Designing a minibinder against a winged helix-turn-helix regulator

The target is a winged helix-turn-helix transcriptional regulator from Demequina, and the sequence shown may be one domain of it. Proteins of this family typically bind DNA. No experiment stands behind what follows: structures and outcomes alike are computed.

Target sequence: MADNGPDPTLVVSVFARECTSRALFEDVTGKWASLVLLALDEGPRRFGELRRRVEGVSEKMLSQALKTLEGGGMVARTAHPQSPPRVDYELTELGAQVAARLRGLALLLEDTAAARLSD

The binder is a minibinder of 70 residues built from three helices.

Starting binder sequence: MTLDEIFRRIRRLVDRHLESGELSPEQYDSVMDAIDKGAEKLFGDDDPSEEEIAATLARILRHLRDELSQ

Predicted complex (target, then binder):
Amino acid sequence: MADNGPDPTLVVSVFARECTSRALFEDVTGKWASLVLLALDEGPRRFGELRRRVEGVSEKMLSQALKTLEGGGMVARTAHPQSPPRVDYELTELGAQVAARLRGLALLLEDTAAARLSD
Amino acid sequence: MTLDEIFRRIRRLVDRHLESGELSPEQYDSVMDAIDKGAEKLFGDDDPSEEEIAATLARILRHLRDELSQ
Repeated sequence: MADNGPDPTLVVSVFARECTSRALFEDVTGKWASLVLLALDEGPRRFGELRRRVEGVSEKMLSQALKTLEGGGMVARTAHPQSPPRVDYELTELGAQVAARLRGLALLLEDTAAARLSD
Repeated sequence: MTLDEIFRRIRRLVDRHLESGELSPEQYDSVMDAIDKGAEKLFGDDDPSEEEIAATLARILRHLRDELSQ
């Protein structure tokens, strides 16, 4: 505890281990979580569609990534009452904003890789 | 064989039934919904019992069989 009064800057830094923003940062930069966000940027998807889209992810790791992203408010899960129930995952408003920035990173890296193939 | 591998094989089997025309797109979606629900149940926080695994897999395969008999 640095002082007795409020410090509006101490709570909001991704570099502070105890900060909520650090936890959110870690949630969205995880190996599978970031790819899930990018896949959902293309539209709502079922679990199996995500597994197919994110090559290499296991059922277990996908389940864990979705729980993390849902708990962080990045992904919403909707269960439609039919038989059997259809479950869709989609980005929340915050999740969409994060995914857009991740899309920018992904495009940069894809362009870099494409340029290197031309060499 | 791991539970992940079992689910992967079941999904591939169902994909082949769609590709062959044995399942319509609507039937395929219905079976995949059943599979996805099973995956959610079995790949949650707690390790499932052998009984839970067997019951879930049996339910999925029964659903597939019922759709194929349409």

The target site is rich in charge. Arg46, Arg51, Arg52, Lys60, Lys67, Arg77 and Arg86 supply positive charge, and Glu59 is an acid among them. Phe47, Pro84, Pro85, Val87 and Tyr89 add nonpolar or aromatic surface. In the starting model, helix 1 of the binder lies near target residues 51 to 59, while helix 2 runs past Arg46, Phe47 and the prolines and ends near Lys60. Helix 3 adds one contact, His63 on Pro84. Each mutant below is compared with the parent sequence, meaning the best design so far.

1. Problem: In helix 1, binder Asp4 touches target Ser58 and Glu59 and its side chain hydrogen-bonds to the backbone of Glu59; Phe7 also rests on Glu59. What happens with Asp4His and Phe7Asp together? Solution: The mutant underperforms by a wide margin in silico, and the parent sequence stays. The model no longer settles on a reliable way to bind, so there are no new contacts to read. One likely problem is that Asp7 brings negative charge towards the acidic Glu59, but the pair cannot be separated.

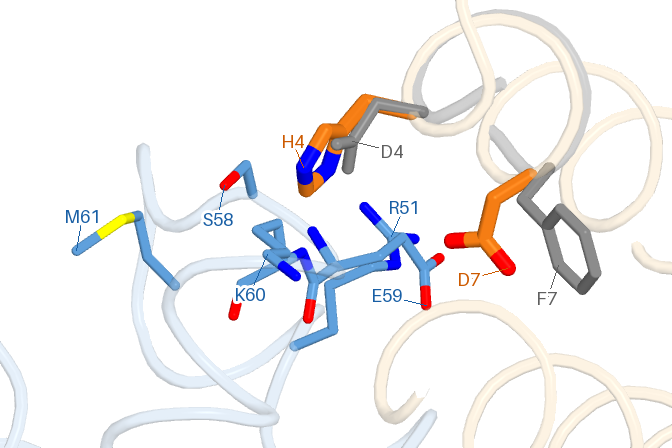
Asp4His and Phe7Asp, laid onto the earlier design's pose, with old side chains gray, new ones orange, and target Arg51, Ser58, Glu59, Lys60 and Met61 blue. Only one of the repeated predictions is pictured each time, with dashes for its possible hydrogen bonds; the text counts only contacts that most of the models share.

2. Problem: Binder Asp36, in helix 2, lies against target Phe47, and its side chain hydrogen-bonds to the backbone of Gly48. His63, in helix 3, touches Pro84. Can both become nonpolar, as Asp36Ile and His63Met? Solution: In silico this mutant falls far short of the parent sequence, which is kept. Again no dependable pose emerges. Isoleucine's side chain cannot make the hydrogen bond to Gly48, which may be part of the loss, though His63Met could contribute too.

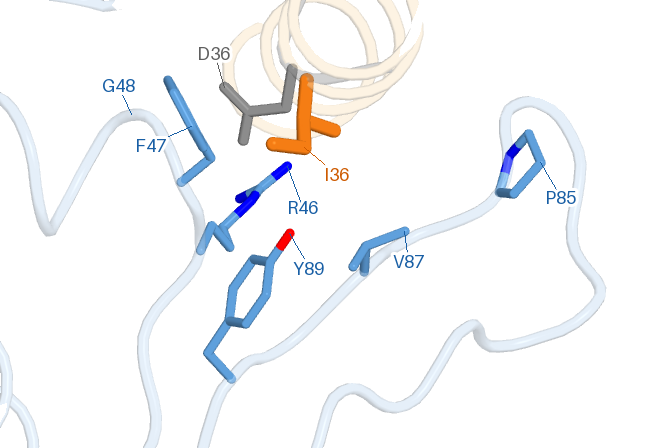
Asp36Ile, laid onto the earlier design's pose, near target Arg46, Phe47, Gly48, Pro85, Val87 and Tyr89.

3. Problem: Asp4 returns, now as Asp4Ser, joined by Asp29Val in helix 2. Asp29 forms a salt bridge with target Arg46, packs against it, and adds a hydrogen bond from its own backbone. Are two fewer acids affordable? Solution: The mutant underperforms heavily in silico, and the parent sequence stands. The predicted placement is too uncertain to interpret. Valine has no charge to offer Arg46, a plausible cost, but Asp4Ser may matter as well.

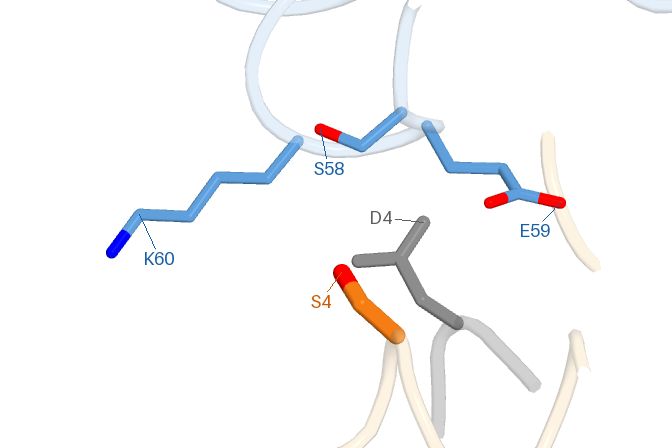
Asp4Ser near target Ser58, Glu59 and Lys60.

4. Problem: Asp4Glu, alone, keeps the acid at position 4 but lengthens it. Does the longer side chain serve as well against Ser58 and the Glu59 backbone? Solution: The mutant underperforms in silico, plainly though not drastically, so aspartate stays. Yet Glu4 keeps the old contacts and adds a side-chain hydrogen bond to the backbone of Lys60. Elsewhere, binder Tyr28 loses its hydrogen bond to target Arg52, and Arg8 no longer sits near the like-charged Arg51. The contacts at position 4 do not explain the drop.

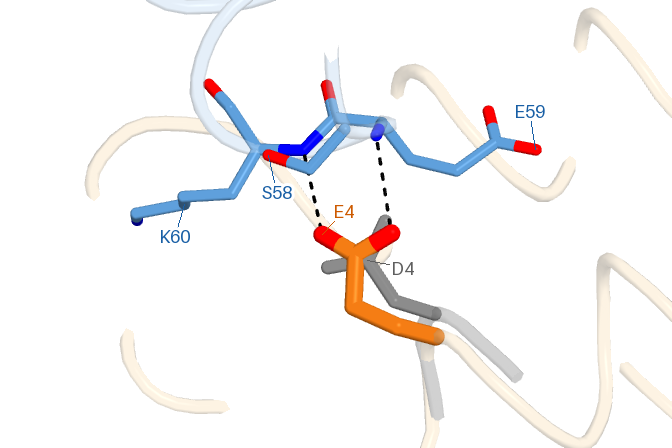
Asp4Glu near target Ser58, Glu59 and Lys60.

5. Problem: Asp29Trp and Ser30Tyr put two large aromatic residues side by side in helix 2. Asp29 holds target Arg46 by charge and backbone; Ser30 only grazes Pro84. Is more aromatic surface welcome? Solution: This mutant is far behind the parent sequence in silico and is dropped. The model finds no trustworthy arrangement for it. Tryptophan gives up the negative charge facing Arg46, and the added bulk may not fit, but the two mutations are not resolved.

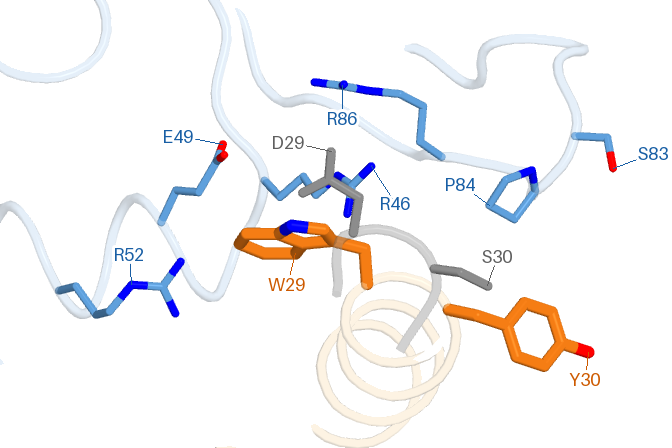
Asp29Trp and Ser30Tyr near target Arg46, Glu49, Arg52, Ser83, Pro84 and Arg86.

6. Problem: Ser30 is tried as Ser30Glu, together with Phe43Asn near the end of helix 2. Phe43 covers target Glu59 and Lys60, and its backbone hydrogen-bonds to Ser63. Can a small polar residue replace that ring? Solution: The mutant underperforms by a large margin in silico; the parent sequence is unchanged. No pose is clear enough to give contacts. Asparagine lacks the nonpolar aromatic surface of phenylalanine, a likely cost, with Ser30Glu's share unknown.

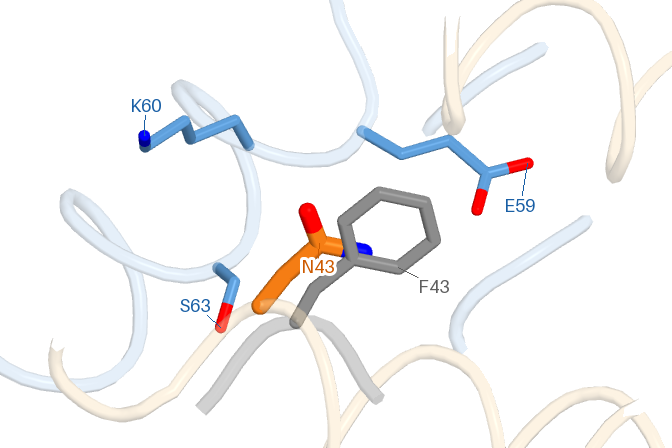
Phe43Asn near target Glu59, Lys60 and Ser63.

7. Problem: Asp33, in helix 2, forms a salt bridge with target Arg46 and lies against Pro84, Pro85 and Arg86, while His63 touches Pro84. What do Asp33Asn and His63Arg do? Solution: The mutant outperforms in silico and becomes the parent sequence. Asn33 keeps its packing, and its side chain now hydrogen-bonds to Arg46 and to the backbone of Pro84. Arg63 still rests on Pro84. Nearby, Asp36 gains a salt bridge with Arg46, while Asp29 loses its packing there. The neutral amide may suit this mixed polar and nonpolar spot, but the pair shares the credit.

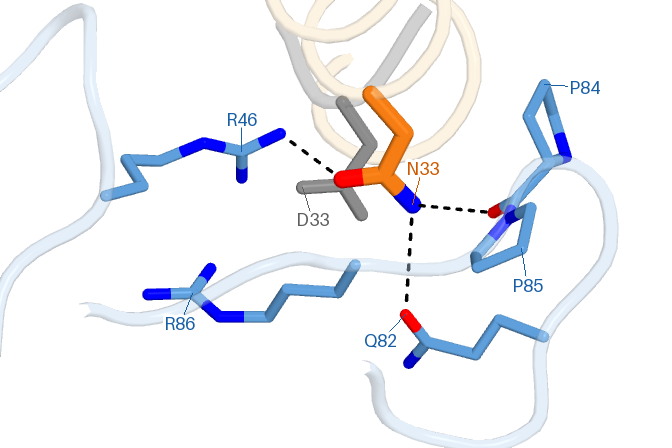
Asp33Asn near target Arg46, Gln82, Pro84, Pro85 and Arg86.

8. Problem: Arg11, in helix 1, forms a salt bridge with target Glu59, the same residue that Phe43 helps cover. Would Arg11His and Phe43Val hold on? Solution: In silico the mutant underperforms severely, and the parent sequence remains. The binding mode is left unsettled. Histidine is a weaker partner for an acid because it is mostly uncharged at neutral pH, and valine is smaller than phenylalanine; either change could be to blame.

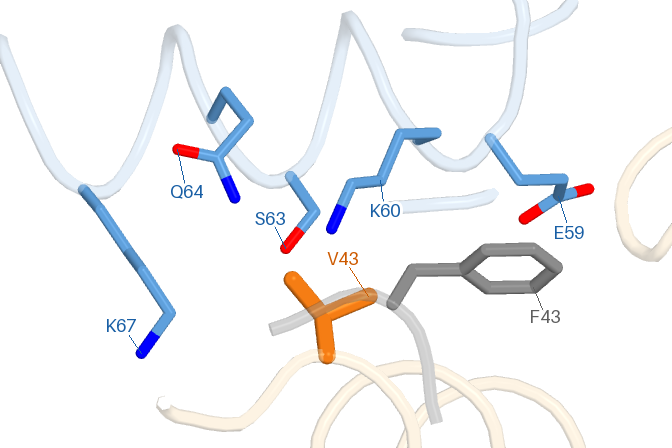
Phe43Val, laid onto the earlier design's pose, near target Glu59, Lys60, Ser63, Gln64 and Lys67.

9. Problem: Asp36 now has a salt bridge with target Arg46 besides its contact with Phe47 and its side-chain bond to the Gly48 backbone. Consider Asp36Thr with Phe43Tyr. Solution: The mutant ranks far below the parent sequence in silico, so neither mutation is kept. The model offers no pose worth reading. Threonine is polar but uncharged, so it cannot replace the salt bridge; how much Phe43Tyr adds is not shown here.

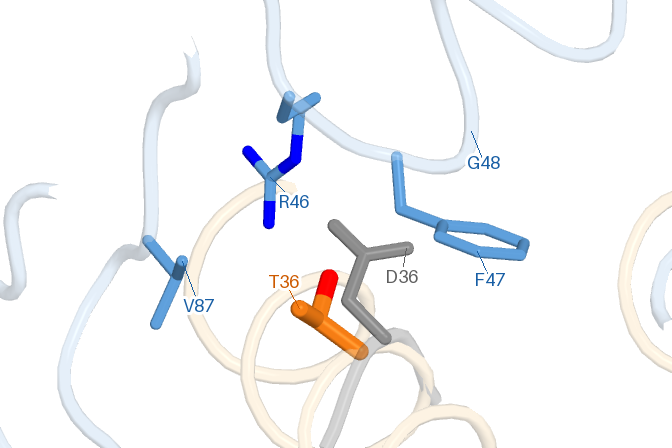
Asp36Thr, laid onto the earlier design's pose, near target Arg46, Phe47, Gly48 and Val87.

10. Problem: Asp29 and Met32, in helix 2, both hydrogen-bond to target Arg46 through their backbones, and Asp29 adds a salt bridge. Can Asp29Tyr and Met32Tyr find something better? Solution: They find something different, but the mutant underperforms greatly in silico and the parent sequence stays. The binder shifts to another pose, where Tyr29 rests on Arg77 and Val87 and its side chain hydrogen-bonds to the backbone of Arg77, while Tyr32 lies on Phe47. The new aromatic contacts apparently do not repay the lost hold on Arg46.

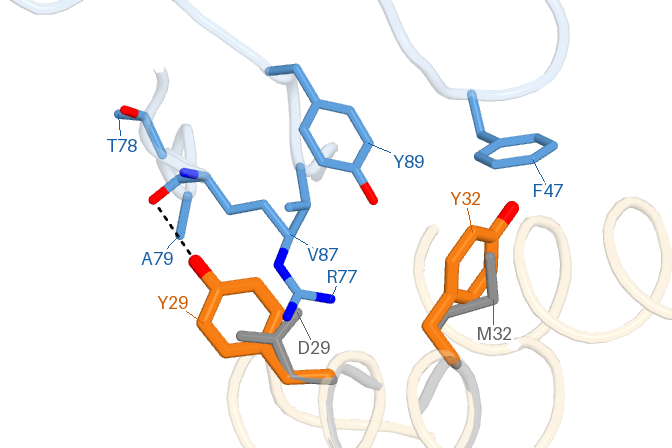
Asp29Tyr and Met32Tyr, with the old binder laid onto the new pose, near target Phe47, Arg77, Thr78, Ala79, Val87 and Tyr89.

11. Problem: Lys37, in helix 2, has no lasting contact with the target in the current model, although Pro85 is nearby. What does Lys37Leu, alone, do? Solution: The mutant outperforms in silico and is carried forward as the parent sequence. Leu37 now packs against Pro85. A nonpolar side chain probably suits the proline better than a charged lysine does.

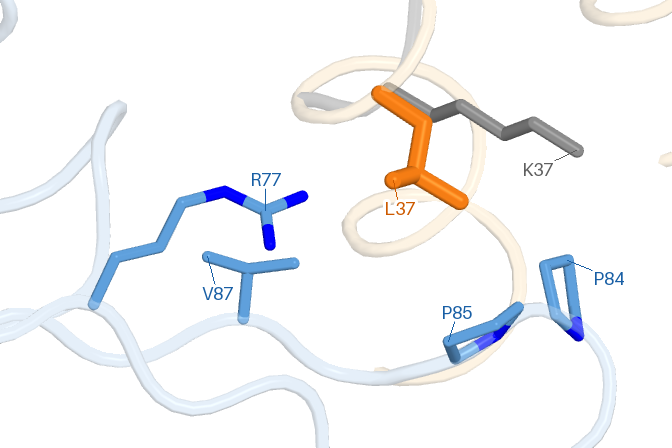
Lys37Leu near target Arg77, Pro84, Pro85 and Val87.

12. Problem: Ile35, also in helix 2, makes no steady contact with the target. Does trimming it slightly, as Ile35Val, matter? Solution: The mutant performs on a par with the parent sequence in silico, and isoleucine is retained. Val35 does not reach the target either. The two side chains are alike in character and differ little in size, which fits the flat result.

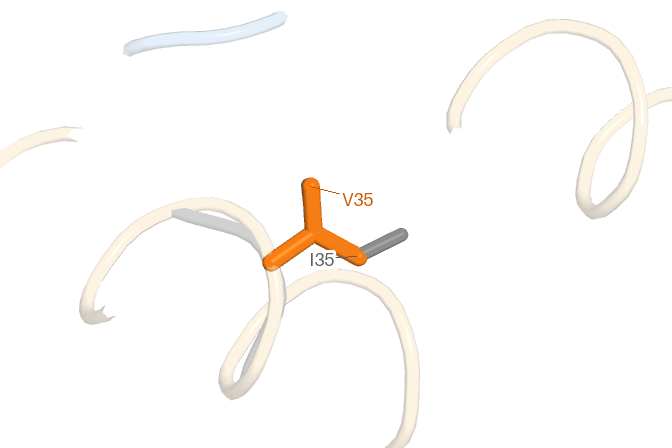
Ile35Val, with no target residue close enough to be drawn.

13. Problem: Asp36Glu lengthens the acid that meets target Arg46, Phe47 and Gly48, while Leu37Tyr enlarges the side chain on Pro85. Do both gain reach? Solution: Tyr37 does, touching Pro84, Pro85 and Val87, yet the mutant underperforms by a wide margin in silico and the parent sequence holds. Glu36 keeps its bond to the Gly48 backbone but loses Arg46 and Phe47. In helix 1, Phe7 leaves Glu59 and Asp15 loses its salt bridge with Arg52. The extra length at position 36 may be disruptive, though Leu37Tyr shares the doubt.

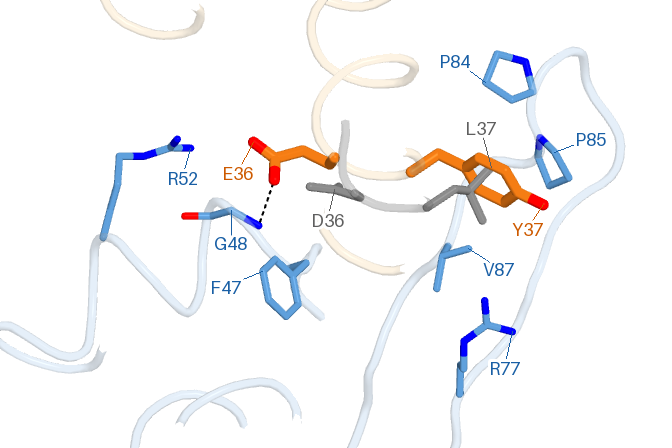
Asp36Glu and Leu37Tyr near target Phe47, Gly48, Arg52, Arg77, Pro84, Pro85 and Val87.

14. Problem: Two familiar mutations meet in the current parent sequence: Asp4Glu and Ile35Val. Asp4 touches target Ser58 and Glu59 and bonds through its side chain to the backbones of Glu59 and Lys60; Ile35 touches nothing. Does the pair behave like its parts? Solution: No, it outperforms in silico and becomes the parent sequence. Glu4 repeats the contacts of Asp4, and Val35 still has none. The changes lie around Lys60: Asp46 gains a salt bridge with it, and the backbones of Phe43 and Asp45 hydrogen-bond to it, Phe43 giving up Ser63. Opposite charges there may help, but why this pair brings them about is unclear.

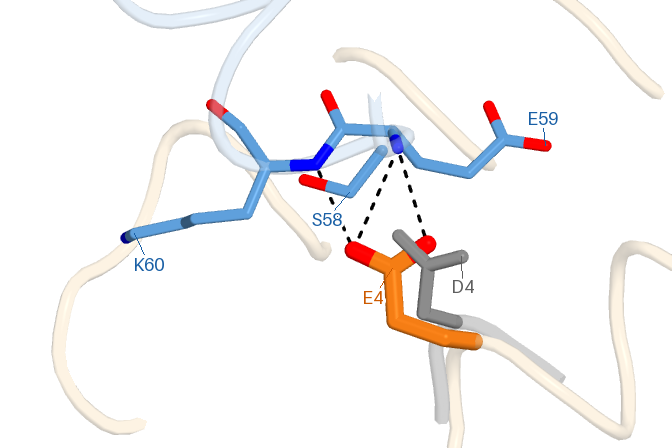
Asp4Glu near target Ser58, Glu59 and Lys60.

15. Problem: Phe7Trp enlarges the ring resting on target Glu59, while Phe43Ser removes the one covering Glu59 and Lys60. Can one make up for the other? Solution: The mutant underperforms very badly in silico, leaving the parent sequence in place. The binder takes up a different pose, with Trp7 against Pro84 and Pro85 and Ser43 without a steady contact. Serine is too small and polar to replace the phenyl ring, a likely factor, but the pair remains unresolved.

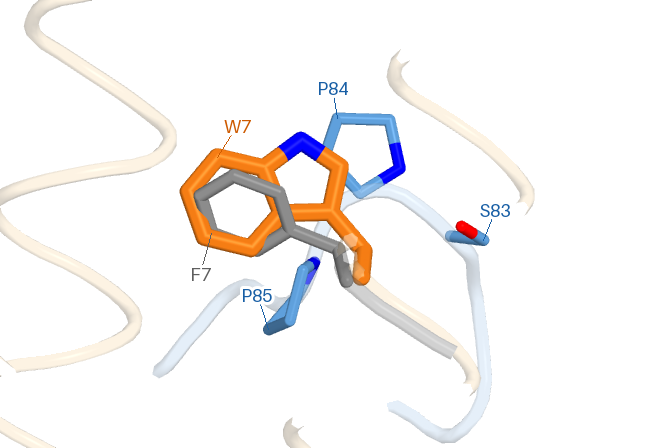
Phe7Trp, with the old binder laid onto the new pose, near target Ser83, Pro84 and Pro85.

16. Problem: Asp36Asn, alone, keeps nearly the same size but removes the charge. Is the charge needed beside target Arg46, Phe47 and Gly48? Solution: The mutant underperforms in silico, by a plain margin, and aspartate stays. Asn36 still touches Phe47 and bonds to the Gly48 backbone, but the salt bridge with Arg46 is gone. Asp15 also loses its salt bridge with Arg52. The missing negative charge is the likeliest reason.

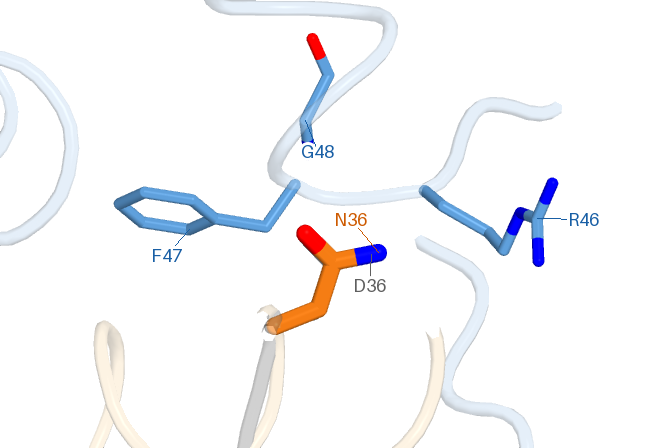
Asp36Asn near target Arg46, Phe47 and Gly48.

17. Problem: Phe43Tyr now stands alone, adding one hydroxyl to the ring over target Glu59 and Lys60. Is so small a change tolerated? Solution: Not in the model: the mutant underperforms by a wide margin in silico, and phenylalanine is kept. Tyr43 still covers both residues, but its backbone bond moves from Lys60 to Ser63, and Asp45 and Asp46 lose their bonds to Lys60. The added polar group may disturb this end of the site, though the contacts do not account for so large a drop.

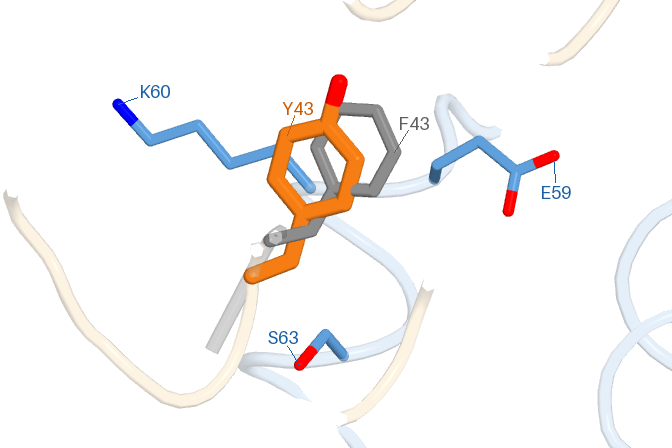
Phe43Tyr near target Glu59, Lys60 and Ser63.

18. Problem: Asn33Asp puts the original acid back while Arg63 stays. Asn33 bonds through its side chain to target Arg46 and the Pro84 backbone and packs against Pro84, Pro85 and Arg86. Does a full charge do better? Solution: No, the mutant underperforms by a large margin in silico, and asparagine remains. Asp33 regains a salt bridge with Arg46 but loses the bond to Pro84 and the packing on both prolines; Asp15 also loses Arg52. The neutral amide seems to suit the proline side of this spot better.

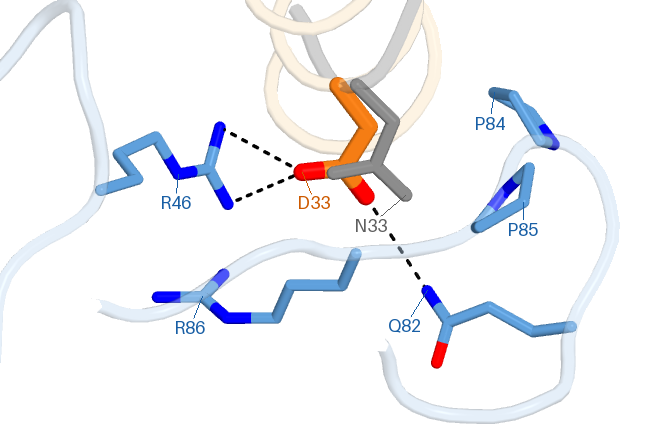
Asn33Asp near target Arg46, Gln82, Pro84, Pro85 and Arg86.

19. Problem: Phe7Met swaps the ring on target Glu59 for a flexible nonpolar chain. Is the ring itself required? Solution: Apparently not, since the mutant roughly equals the parent sequence in silico; phenylalanine stays. Met7 also rests on Glu59. Around Lys60 the bonds rearrange, with Asp46 losing its salt bridge and Asp45 gaining one with Lys67. Both side chains are sizeable and nonpolar, which fits the similar result.

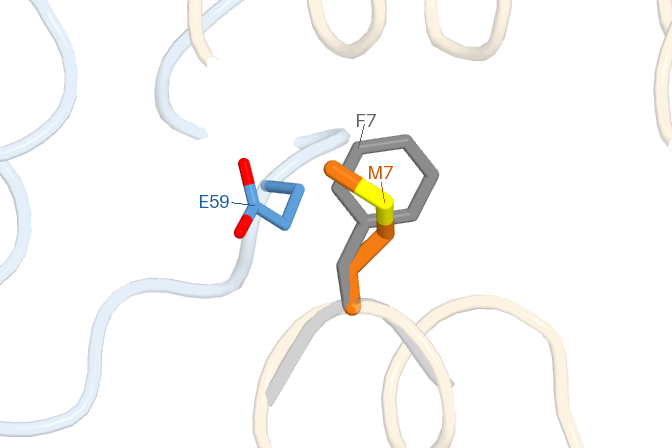
Phe7Met near target Glu59.

The overall best is therefore the mutant from trial 14. It carries Asp4Glu, Asp33Asn, Ile35Val, Lys37Leu and His63Arg, and it outperforms the starting design by a wide margin in silico.

Final binder sequence: MTLEEIFRRIRRLVDRHLESGELSPEQYDSVMNAVDLGAEKLFGDDDPSEEEIAATLARILRRLRDELSQ

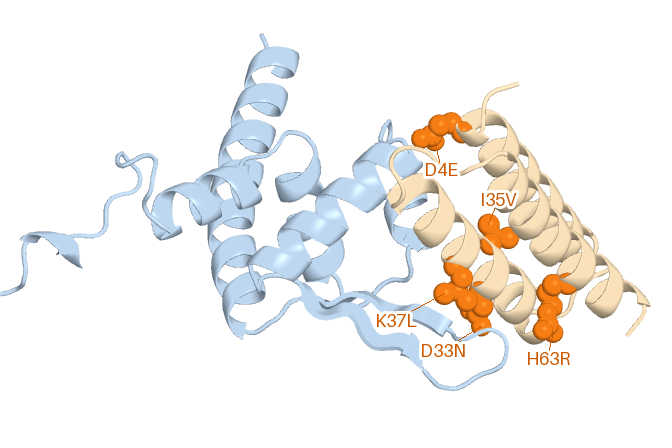
The whole final complex, target pale blue and binder pale orange, with the side chains that differ from the start as orange spheres.

What does this target want from a binder? The predictions favor a helix 2 that matches target Arg46 and its neighbors closely. Position 36 wants aspartate: losing only the charge costs plainly, and isoleucine, threonine and glutamate all fail in company with other mutations. Position 33 wants asparagine, which serves both Arg46 and the prolines; restoring aspartate costs heavily. Position 29 seems to want its aspartate, since valine, tryptophan and tyrosine all fail there, though never alone.

Position 37 favors leucine over lysine against Pro85, while tyrosine is tested only beside a second change. Position 43 wants phenylalanine over Glu59 and Lys60: even tyrosine alone does badly, and asparagine, valine and serine fail in pairs. Acids just after it can meet Lys60 or Lys67.

In helix 1, position 4 favors an acid, but the choice between aspartate and glutamate depends on the rest of the sequence. Position 7 accepts phenylalanine or methionine; aspartate and tryptophan fail there in pairs. Arg11 facing Glu59 looks worth keeping, on weaker evidence. Position 35 does not touch the target and takes isoleucine or valine equally well. Arginine at position 63 is compatible with the best design, but its own effect is never isolated.

The mutations to avoid are those that strip negative charge facing Arg46, put an acid against Glu59, or trade a well-fitted side chain for a bulkier one merely to gain contacts.